User: The target is a HicA family toxin of a type II toxin-antitoxin system, from a Chloroflexota bacterium: MDQPIRYRALLELVPHYGVFEDPRRGKGSERLWIRQLPDGSKRSIPVTCHHTGDVVGVGLVKAIRRRLLLTEKDGVPDEEFYARK

The starting binder is an antibody Fv: VH: EVQLVESGGGVVQPGRSLRLSCAASGFTFSDSVMHWVRQAPGKGLEWVAVILSENNQQYYADSVKGRFTISRDNSKSTLYLQMNNLRAEDTAVYYCARLGRRRRRRRRRRGGTGLYWGQGTLVTVSS VL: QSVLTQPPSVSAAPGQKVTISCSGSSSRMRLYLISWYQQLPGTAPKLLIYDNNKRASGIPDRFSGSKSGTSATLGITGLQTGDEADYYCGTIDYVTQKYVFGGGTKLTVL

Predicted complex (target, then binder):
Amino acid sequence: MDQPIRYRALLELVPHYGVFEDPRRGKGSERLWIRQLPDGSKRSIPVTCHHTGDVVGVGLVKAIRRRLLLTEKDGVPDEEFYARK
Amino acid sequence: EVQLVESGGGVVQPGRSLRLSCAASGFTFSDSVMHWVRQAPGKGLEWVAVILSENNQQYYADSVKGRFTISRDNSKSTLYLQMNNLRAEDTAVYYCARLGRRRRRRRRRRGGTGLYWGQGTLVTVSS
Amino acid sequence: QSVLTQPPSVSAAPGQKVTISCSGSSSRMRLYLISWYQQLPGTAPKLLIYDNNKRASGIPDRFSGSKSGTSATLGITGLQTGDEADYYCGTIDYVTQKYVFGGGTKLTVL
């Protein structure tokens, strides 16, 4: 159910869930993505991107969704997640 | 002691603007997720808006989206609600609320904690 | 999207027990944590219960909360006339980041 998506498209989608890319963190092609959870706490995951048009593979999309608590078992169905662009 | 004090309410005509303030004390304001909630006379609680603490991301109820703006000034420990193009149905007591802090606890899969409330400020939109 | 449904009113005599229900409209709400608020006449809401079953500071243990699936319950034992108030459940919607309140329940102590 997870699918590959362009980095820029994913980055535009995730603010709906309180996710942002920390401009102060990361080195070279590595970026830090932070989600502030609804209870005010936060989670983060480093995301590697060489070019914003690059495709984020299914494996990395799964890792992002699991780490940031955006999976189906966290209450975010795949259809809802990918319906935003 | 934690305190939230709203101000800026009053009587205004439809179509006008009003800015509410909420002065906060007794906690680290810059780390806090803050909400506005309103209650029309004789009605239930209606959530209005939230501003997150990590990147000041803002989310709004559909009924106010595009007309209201939540903001904060961490240097003054003050939360704001700018209300533009006011309508009669915006008449309510407006409450400032702080999301309770979660400490040393697990942050996984837990929903929000409860809200801690100010005493409210009345906004009346009437011709 | 998410709706929390409460009975409009409940009543009981002093010293008795009542429960107030809060039913979620969406299956994903079984994952959400419920808070309960008391609003005495003419006052601001006050947090009673957070995270389904934890009492806020200063709240006596005759107030309790529980949740099963998408349904939450506030229990009040040893009812006092000062408990006459409106009671609201609330939760944060993980999908939309919006807070959702129930419609409120008026408790009358007869």
């Amino acid at each position: 159910m997870d699918q590959p998506i362009r980095y820029r498209a994913l980055l535009e989608l995730v603010p709906h869930y309180g996710v942002f890319e920390d401009p102060r963190r990361g080195k070279g092609s590595e970026r830090l993505w932070i989600r502030q959870l609804p209870d005010g706490s936060k989670r983060s995951i480093p995301v590697t991107c060489h070019h914003t048009g690059d495709v984020v593979g299914v494996g990395l999309v799964k890792a992002i969704r699991r780490r940031l608590l955006l999976t189906e078992k966290d209450g975010v169905p795949d259809e809802e997640f990918y319906a935003r662009k | 002691e934690v305190q939230l004090v709203e101000s800026g309410g009053g009587v205004v005509q439809p179509g006008r603007s009003l800015r509410l303030s909420c002065a906060a004390s007794g906690f680290t304001f810059s780390d806090s997720v803050m909400h506005w909630v309103r209650q029309a006379p004789g009605k239930g609680l209606e959530w209005v808006a939230v501003i997150l603490s990590e990147n000041n991301q803002q989310y709004y109820a559909d009924s106010v989206k595009g007309r209201f703006t939540i903001s904060r000034d961490n240097s003054k420990s003050t939360l704001y609600l700018q209300m533009n193009n006011l309508r009669a149905e915006d008449t309510a007591v407006y409450y400032c609320a702080r999301l309770g802090r979660r400490r040393r606890r697990r942050r996984r899969r837990r929903g929000g904690t409860g809200l801690y409330w100010g005493q409210g400020t009345l906004v009346t939109v009437s011709s | 999207q998410s709706v929390l449904t409460q009975p409009p009113s409940v009543s009981a005599a002093p010293g008795q027990k009542v429960t107030i229900s809060c039913s979620g409209s969406s299956s994903r709400m079984r994952l959400y944590l419920i808070s309960w608020y008391q609003q005495l006449p003419g006052t601001a809401p006050k947090l009673l219960i957070y995270d389904n079953n934890k009492r806020a500071s200063g709240i006596p243990d005759r107030f309790s909360g529980s949740k099963s699936g998408t349904s939450a319950t506030l229990g009040i034992t040893g009812l006092q006339t000062g408990d006459e108030a409106d009671y609201y459940c609330g939760t944060i919607d993980y999908v939309t980041q919006k807070y959702v309140f129930g419609g409120g329940t008026k408790l009358t102590v007869l």

Where does it sit?

Reply: The site spans target strands carrying Phe20, Gln36 and Lys42, a loop with Pro38 and Asp39, and a helix-and-loop patch around Asp74. Numbering is sequential along each chain, with no antibody scheme. All structures are modelled, and every statement about binding is a prediction from those models, not a measurement.

User: What happens with heavy-chain Y59L/G112Y?

Reply: The pair is predicted to be harmful. Tyr59, in CDR-H2, hydrogen-bonds to the backbone of target Pro15 and Gly18, while leucine has no hydroxyl and keeps no steady contact. Tyr112, in CDR-H3, only grazes target Asp39, much as glycine does. The pose shifts, and either mutation could be responsible.

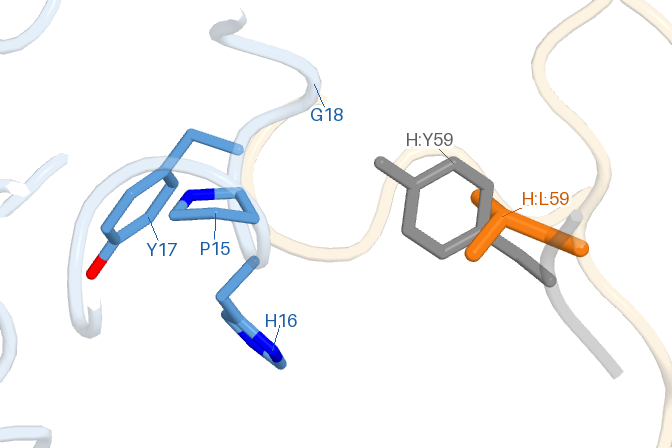
Heavy-chain Y59L near target Pro15 to Gly18, with the old side chain gray, the new one orange and target residues blue. These views use one predicted model apiece and draw its polar contacts as dashes; a bond that most other predictions lack is treated as absent in the text.

User: And heavy-chain R109Y?

Reply: It is predicted to be harmless, with no gain. This CDR-H3 arginine trades a salt bridge with target Asp74 for a tyrosine's faint touch on Asp39 and Ser41. The bridge seems dispensable at this stage, and the start remains the working design.

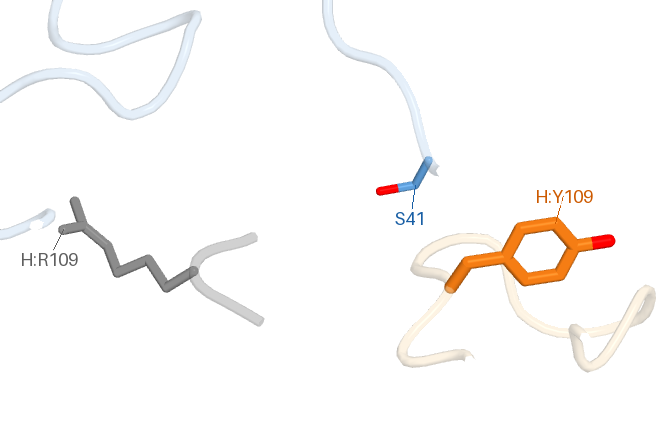
Heavy-chain R109Y near target Ser41, with the old binder laid onto the new pose.

User: What about heavy-chain R102I, in the same loop?

Reply: That variant is expected to be a weaker binder. Neither side chain holds a steady target contact, but the pose moves. Heavy-chain Arg101 gains a salt bridge with target Asp39, while heavy-chain Arg103 comes near the like-charged target Lys42 and light-chain Gln97 stops packing on target Tyr17. The cost is probably indirect.

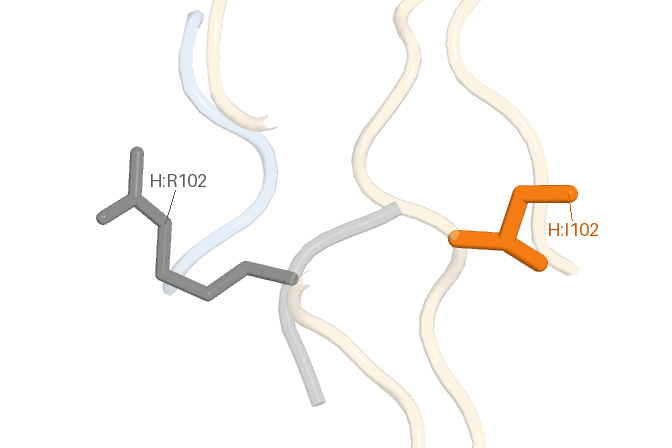
Heavy-chain R102I, with the old binder laid onto the new pose and no target residue close enough to draw.

User: How does heavy-chain E54D fare?

Reply: The prediction is that it is harmful. Glu54, in CDR-H2, packs against target Phe20, Gln36 and Lys42, forms a salt bridge with Lys42, and hydrogen-bonds to Gln36 through its backbone. Aspartate, one carbon shorter, keeps everything except the Phe20 contact. Reach appears to matter as well as charge.

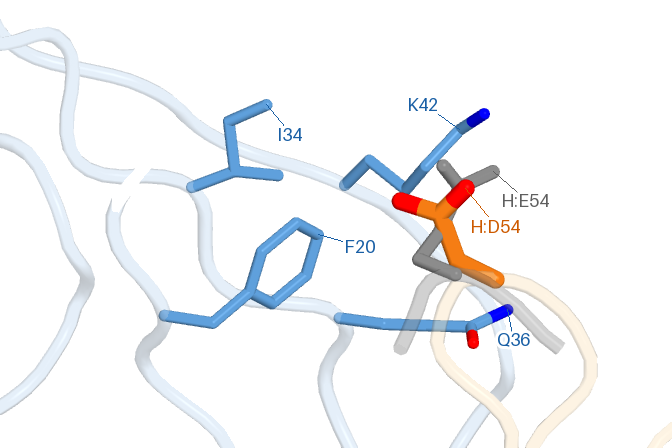
Heavy-chain E54D with target Phe20, Ile34, Gln36 and Lys42.

User: What does heavy-chain V33H do?

Reply: It is expected to make a much weaker binder. Val33, in CDR-H1, lightly brushes target Gln36 and Gly40, and with histidine the complex has no reliable pose. A larger, polar ring may not fit so close to the target loop.

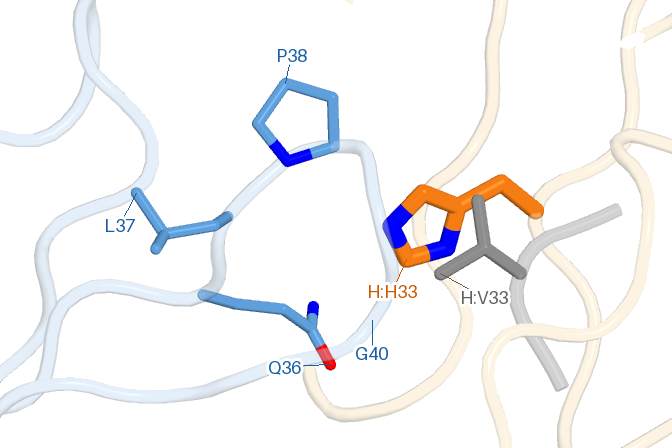
Heavy-chain V33H with target Gln36, Leu37, Pro38 and Gly40.

User: Suppose heavy-chain Y59F is paired with light-chain L31I?

Reply: Together they are predicted to be harmless, though no improvement, so neither is kept. Phe59 loses the hydrogen bonds to the target backbone and only skims Pro15, His16 and Gly18. Ile31, in CDR-L1, rests on target Asp74 as leucine does. The tyrosine hydroxyl looks nonessential, although new packing by light-chain Arg28 and Val95 could mask a loss.

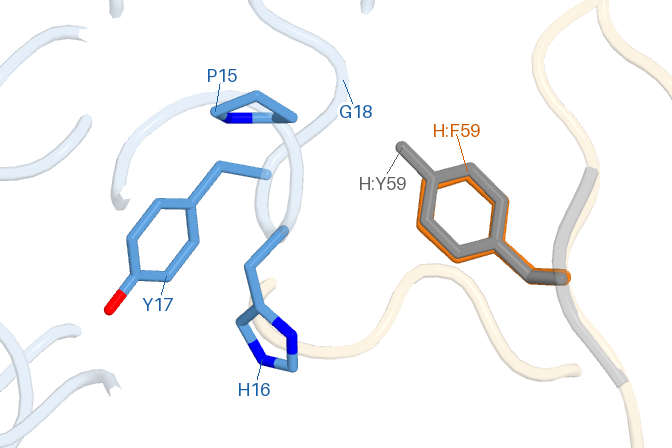
Heavy-chain Y59F with target Pro15, His16, Tyr17 and Gly18.

User: How about heavy-chain E54Y?

Reply: This one is predicted to be very harmful. No dependable pose emerges, so there are no new contacts to read. Tyrosine cannot reproduce the salt bridge with target Lys42, and its ring may be too bulky for glutamate's place among Phe20, Gln36 and Lys42.

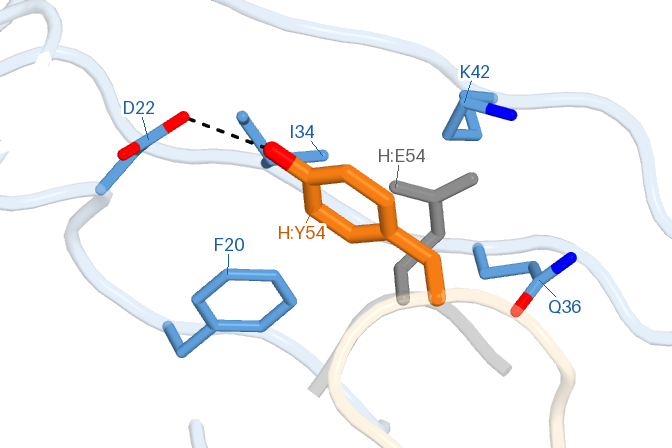
Heavy-chain E54Y with target Phe20, Asp22, Ile34, Gln36 and Lys42.

User: What comes of heavy-chain L99P?

Reply: The result is expected to be a stronger binder, and it becomes the working design. At the base of CDR-H3, proline packs on target Asp39 just as leucine does. Nearby, heavy-chain His35 gains a hydrogen bond to the backbone of target Pro38, and heavy-chain Val33 settles against Gln36 and Pro38, though two packing contacts elsewhere lapse. Proline restricts the backbone, which may help its neighbours seat on the target loop.

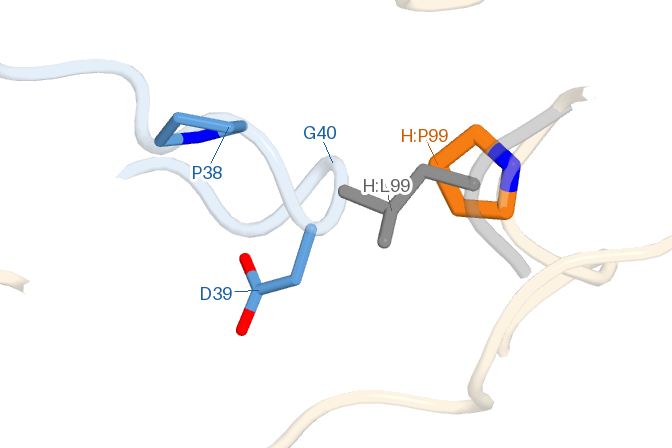
Heavy-chain L99P with target Pro38, Asp39 and Gly40, the old binder laid onto the new pose.

User: And heavy-chain N55R on that design?

Reply: It is predicted to be helpful and joins Pro99 in the working design. Asn55, in CDR-H2, lies against target Phe20. Arginine keeps that packing and reaches on to hydrogen-bond with the backbone of Glu21, while heavy-chain Gln57 gains a bond to the target Gly18 backbone. A long side chain with a donor at its tip seems to suit this strand, even though heavy-chain Arg110 loses its bonds to target Asp74.

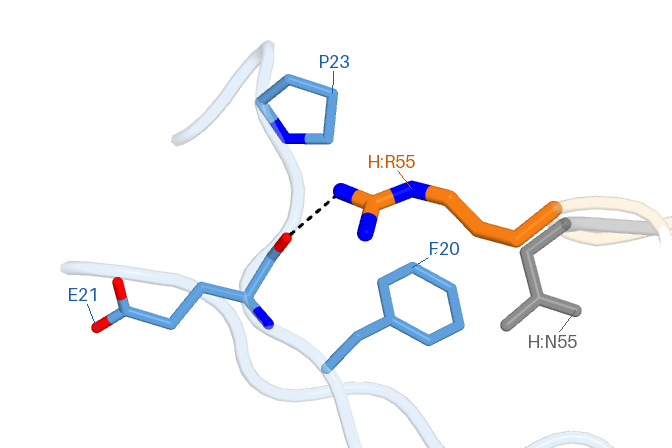
Heavy-chain N55R with target Phe20, Glu21 and Pro23.

User: What is the effect of heavy-chain E54M/R55Y?

Reply: A weaker binder is expected. Met54 packs on target Ile34, Gln36 and Lys42 but gives up the salt bridge and the Phe20 contact. Tyr55 stays on Phe20 without bonding to Glu21. Packing alone apparently does not replace these polar links, though the round cannot apportion the loss.

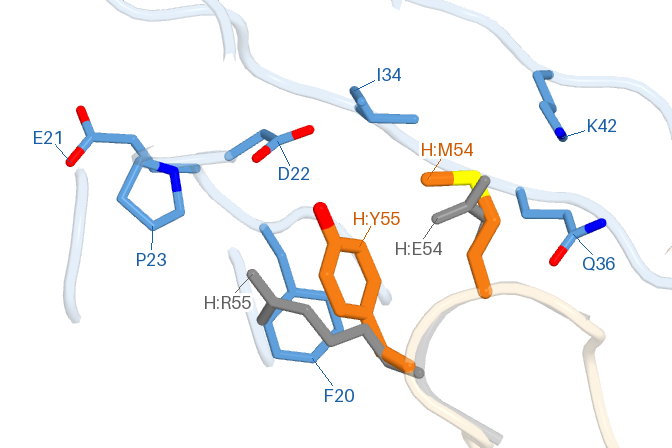
Heavy-chain E54M/R55Y with target Phe20 to Pro23, Ile34, Gln36 and Lys42.

User: Does heavy-chain R104E change anything?

Reply: It is predicted to be harmless but no help, and Arg104 stays. Neither residue makes a lasting target contact from this CDR-H3 position, which may be why even a charge reversal is tolerated.

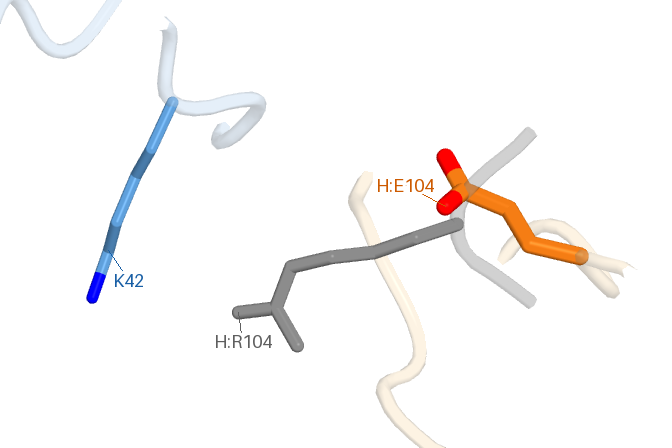
Heavy-chain R104E near target Lys42.

User: What about heavy-chain L52F?

Reply: The mutation is predicted to be harmful. Leu52, in CDR-H2, packs on target Gln36, and phenylalanine extends that to Leu37 and Pro38. However, light-chain Gln97 comes off target Leu37 and light-chain Arg28 off Asp74. The ring may win its contacts at the light chain's expense.

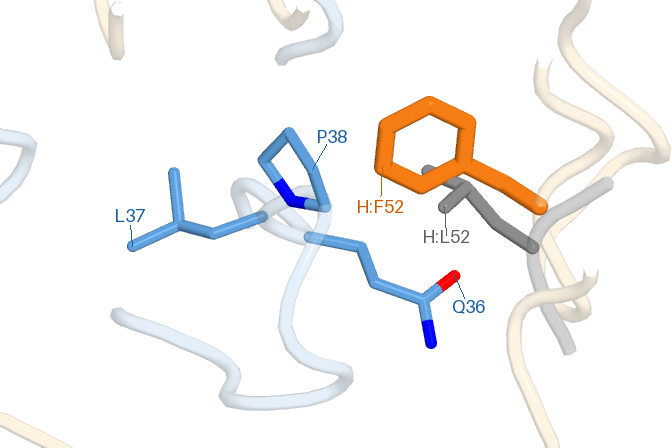
Heavy-chain L52F with target Gln36, Leu37 and Pro38.

User: How does heavy-chain S53T/R110Y turn out?

Reply: It is expected to give a stronger binder, and both mutations enter the working design. Thr53, in CDR-H2, preserves serine's backbone and side-chain hydrogen bonds to target Gln36. In CDR-H3, Arg110 merely brushes target Arg43, whereas tyrosine packs on Leu69 and hydrogen-bonds to Asp74, a natural use of a ring with a hydroxyl. Heavy-chain Glu54 also picks up target Ile34, and heavy-chain Arg109 bonds to the target Arg66 backbone. Neither mutation is tested alone, so the credit belongs to the pair.

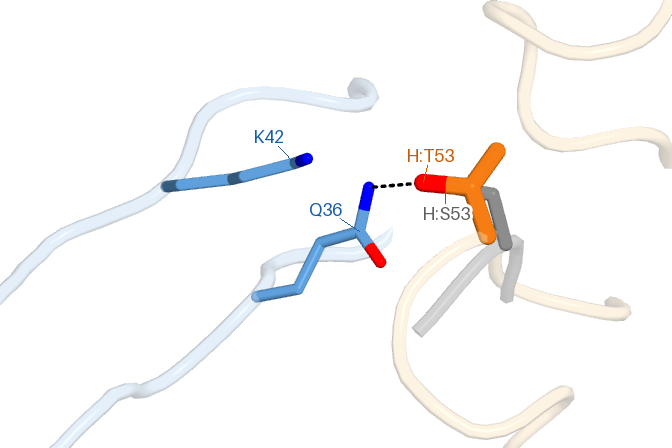
Heavy-chain S53T with target Gln36 and Lys42.

User: And heavy-chain L52N/Y59W?

Reply: This pair is expected to yield a weaker binder. Asn52 hardly reaches target Phe20 and Gln36, losing leucine's packing. Trp59 packs on target Gly18, which Tyr59 by now only grazes. Meanwhile heavy-chain Glu54 loses a salt bridge with target Arg25, its Ile34 contact and its backbone bond to Gln36. That disturbance of CDR-H2 could stem from either mutation.

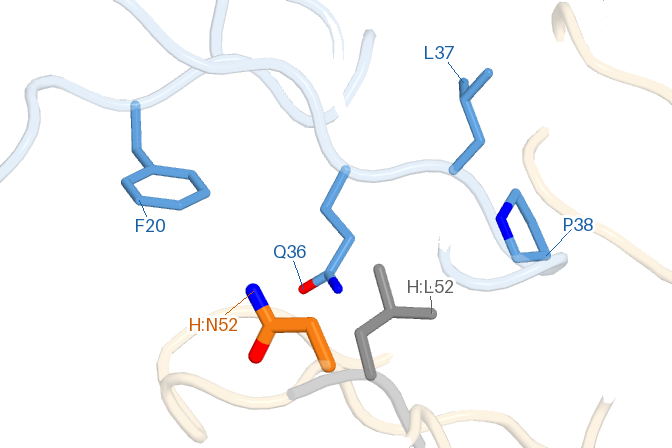
Heavy-chain L52N with target Phe20, Gln36, Leu37 and Pro38.

User: What if heavy-chain R55W comes with light-chain I92L?

Reply: The combination is predicted to be harmful. Trp55 loses both the packing on target Phe20 and the bond to Glu21, just skimming Glu21 and Arg24. Leu92, in CDR-L3, covers target Pro38 and Asp39 as isoleucine does. Position 55 is the likelier cause, but it is not isolated, and polar links elsewhere also vanish, including heavy-chain Arg102's salt bridge with target Asp39.

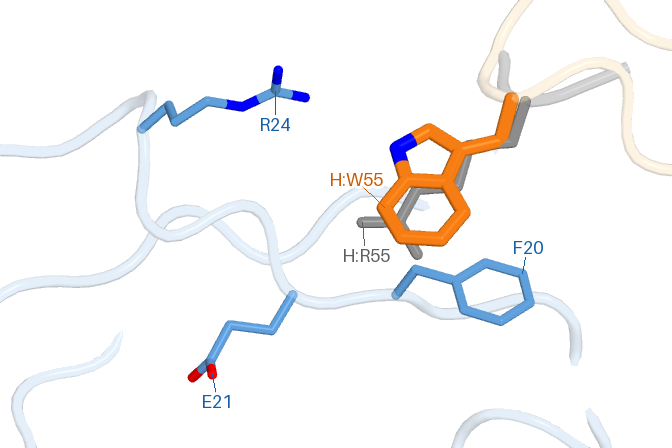
Heavy-chain R55W with target Phe20, Glu21 and Arg24.

User: How about heavy-chain T53S with light-chain R28Y?

Reply: A much weaker binder is expected. Ser53 retains the hydrogen bonds to target Gln36, but Tyr28, in CDR-L1, loses arginine's packing on target Gly75 and finds no steady substitute. Heavy-chain Glu54 also lets go of target Arg25 and Ile34. Threonine's methyl may help position CDR-H2, but its role cannot be separated from that of Arg28.

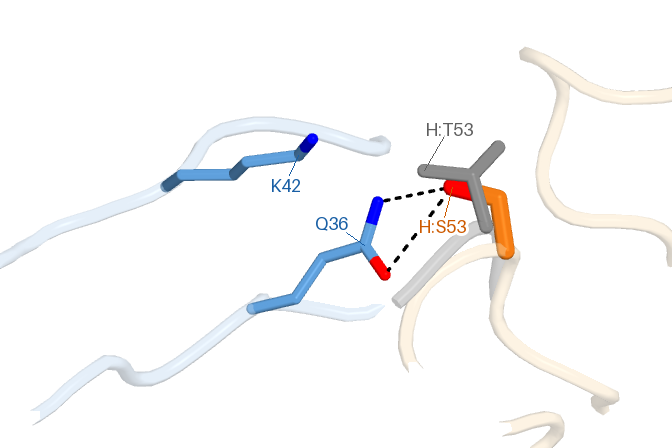
Heavy-chain T53S with target Gln36 and Lys42.

User: What does heavy-chain R55G do?

Reply: It is predicted to be very harmful. Without a side chain, the position loses target Phe20 and Glu21, and neighbouring Glu54 loses target Phe20, Ile34 and Arg25. Arg55 thus seems to support the loop as well as make its own contacts, and glycine's flexibility may add to the cost.

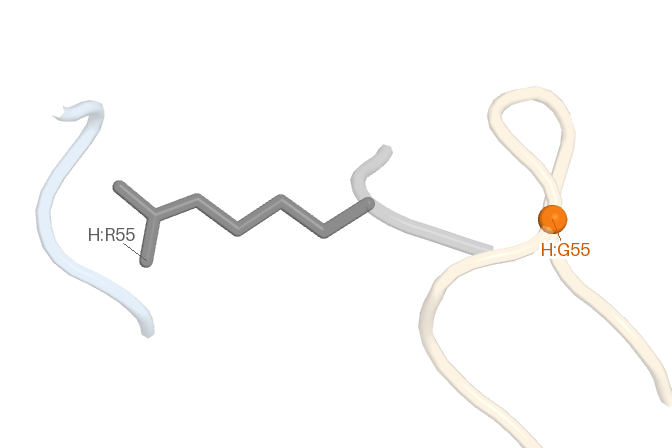
Heavy-chain R55G, with the old binder laid onto the new pose and no target residue near enough to draw.

User: Which design comes out best overall?

Reply: The one carrying heavy-chain S53T/N55R/L99P/R110Y. It is expected to be a much stronger binder than the start, and its interface is modelled with confidence: VH: EVQLVESGGGVVQPGRSLRLSCAASGFTFSDSVMHWVRQAPGKGLEWVAVILTERNQQYYADSVKGRFTISRDNSKSTLYLQMNNLRAEDTAVYYCARPGRRRRRRRRRYGGTGLYWGQGTLVTVSS VL: QSVLTQPPSVSAAPGQKVTISCSGSSSRMRLYLISWYQQLPGTAPKLLIYDNNKRASGIPDRFSGSKSGTSATLGITGLQTGDEADYYCGTIDYVTQKYVFGGGTKLTVL

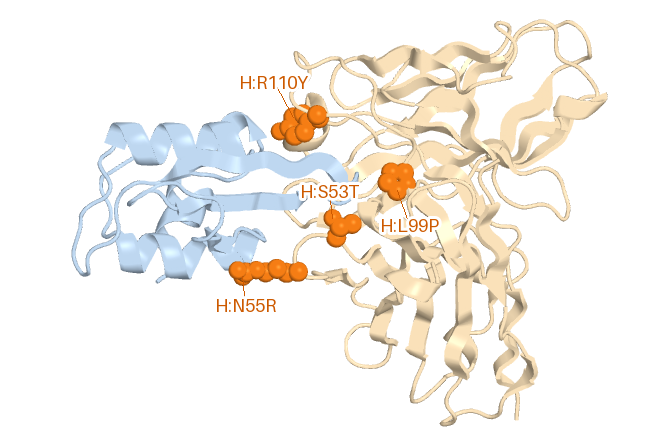
The whole final complex, with the target pale blue, the binder pale orange and side chains that differ from the start as orange spheres.

User: So what does this target want from a binder?

Reply: The predictions favor a closely fitted CDR-H2 on the target strands. In the heavy chain, that means a medium aliphatic Leu52 and a hydrogen-bonding Thr53 at target Gln36, a long acidic Glu54 reaching target Lys42 and Arg25, and Arg55 lying on target Phe20 while bonding to the Glu21 backbone.

Around the target's Pro38 loop, they favor compact heavy-chain Val33 and Pro99, with heavy-chain His35 bonding to the backbone and light-chain Ile92, Tyr94 and Gln97 alongside. On the patch around target Leu69, Asp74 and Gly75, the best design uses heavy-chain Arg109 and Tyr110 and light-chain Arg28, though Arg109 is replaceable early on and the other two are changed only in pairs.

The predictions disfavor rings at heavy-chain 33, 52 and 54, a shorter or uncharged residue at 54, and glycine at 55. Aromatics at 55 also fare poorly, though only in paired mutations. Finally, a residue without target contacts is not necessarily free to change, since heavy-chain Arg104 tolerates a swap while replacing Arg102 shifts the pose and is predicted to weaken binding.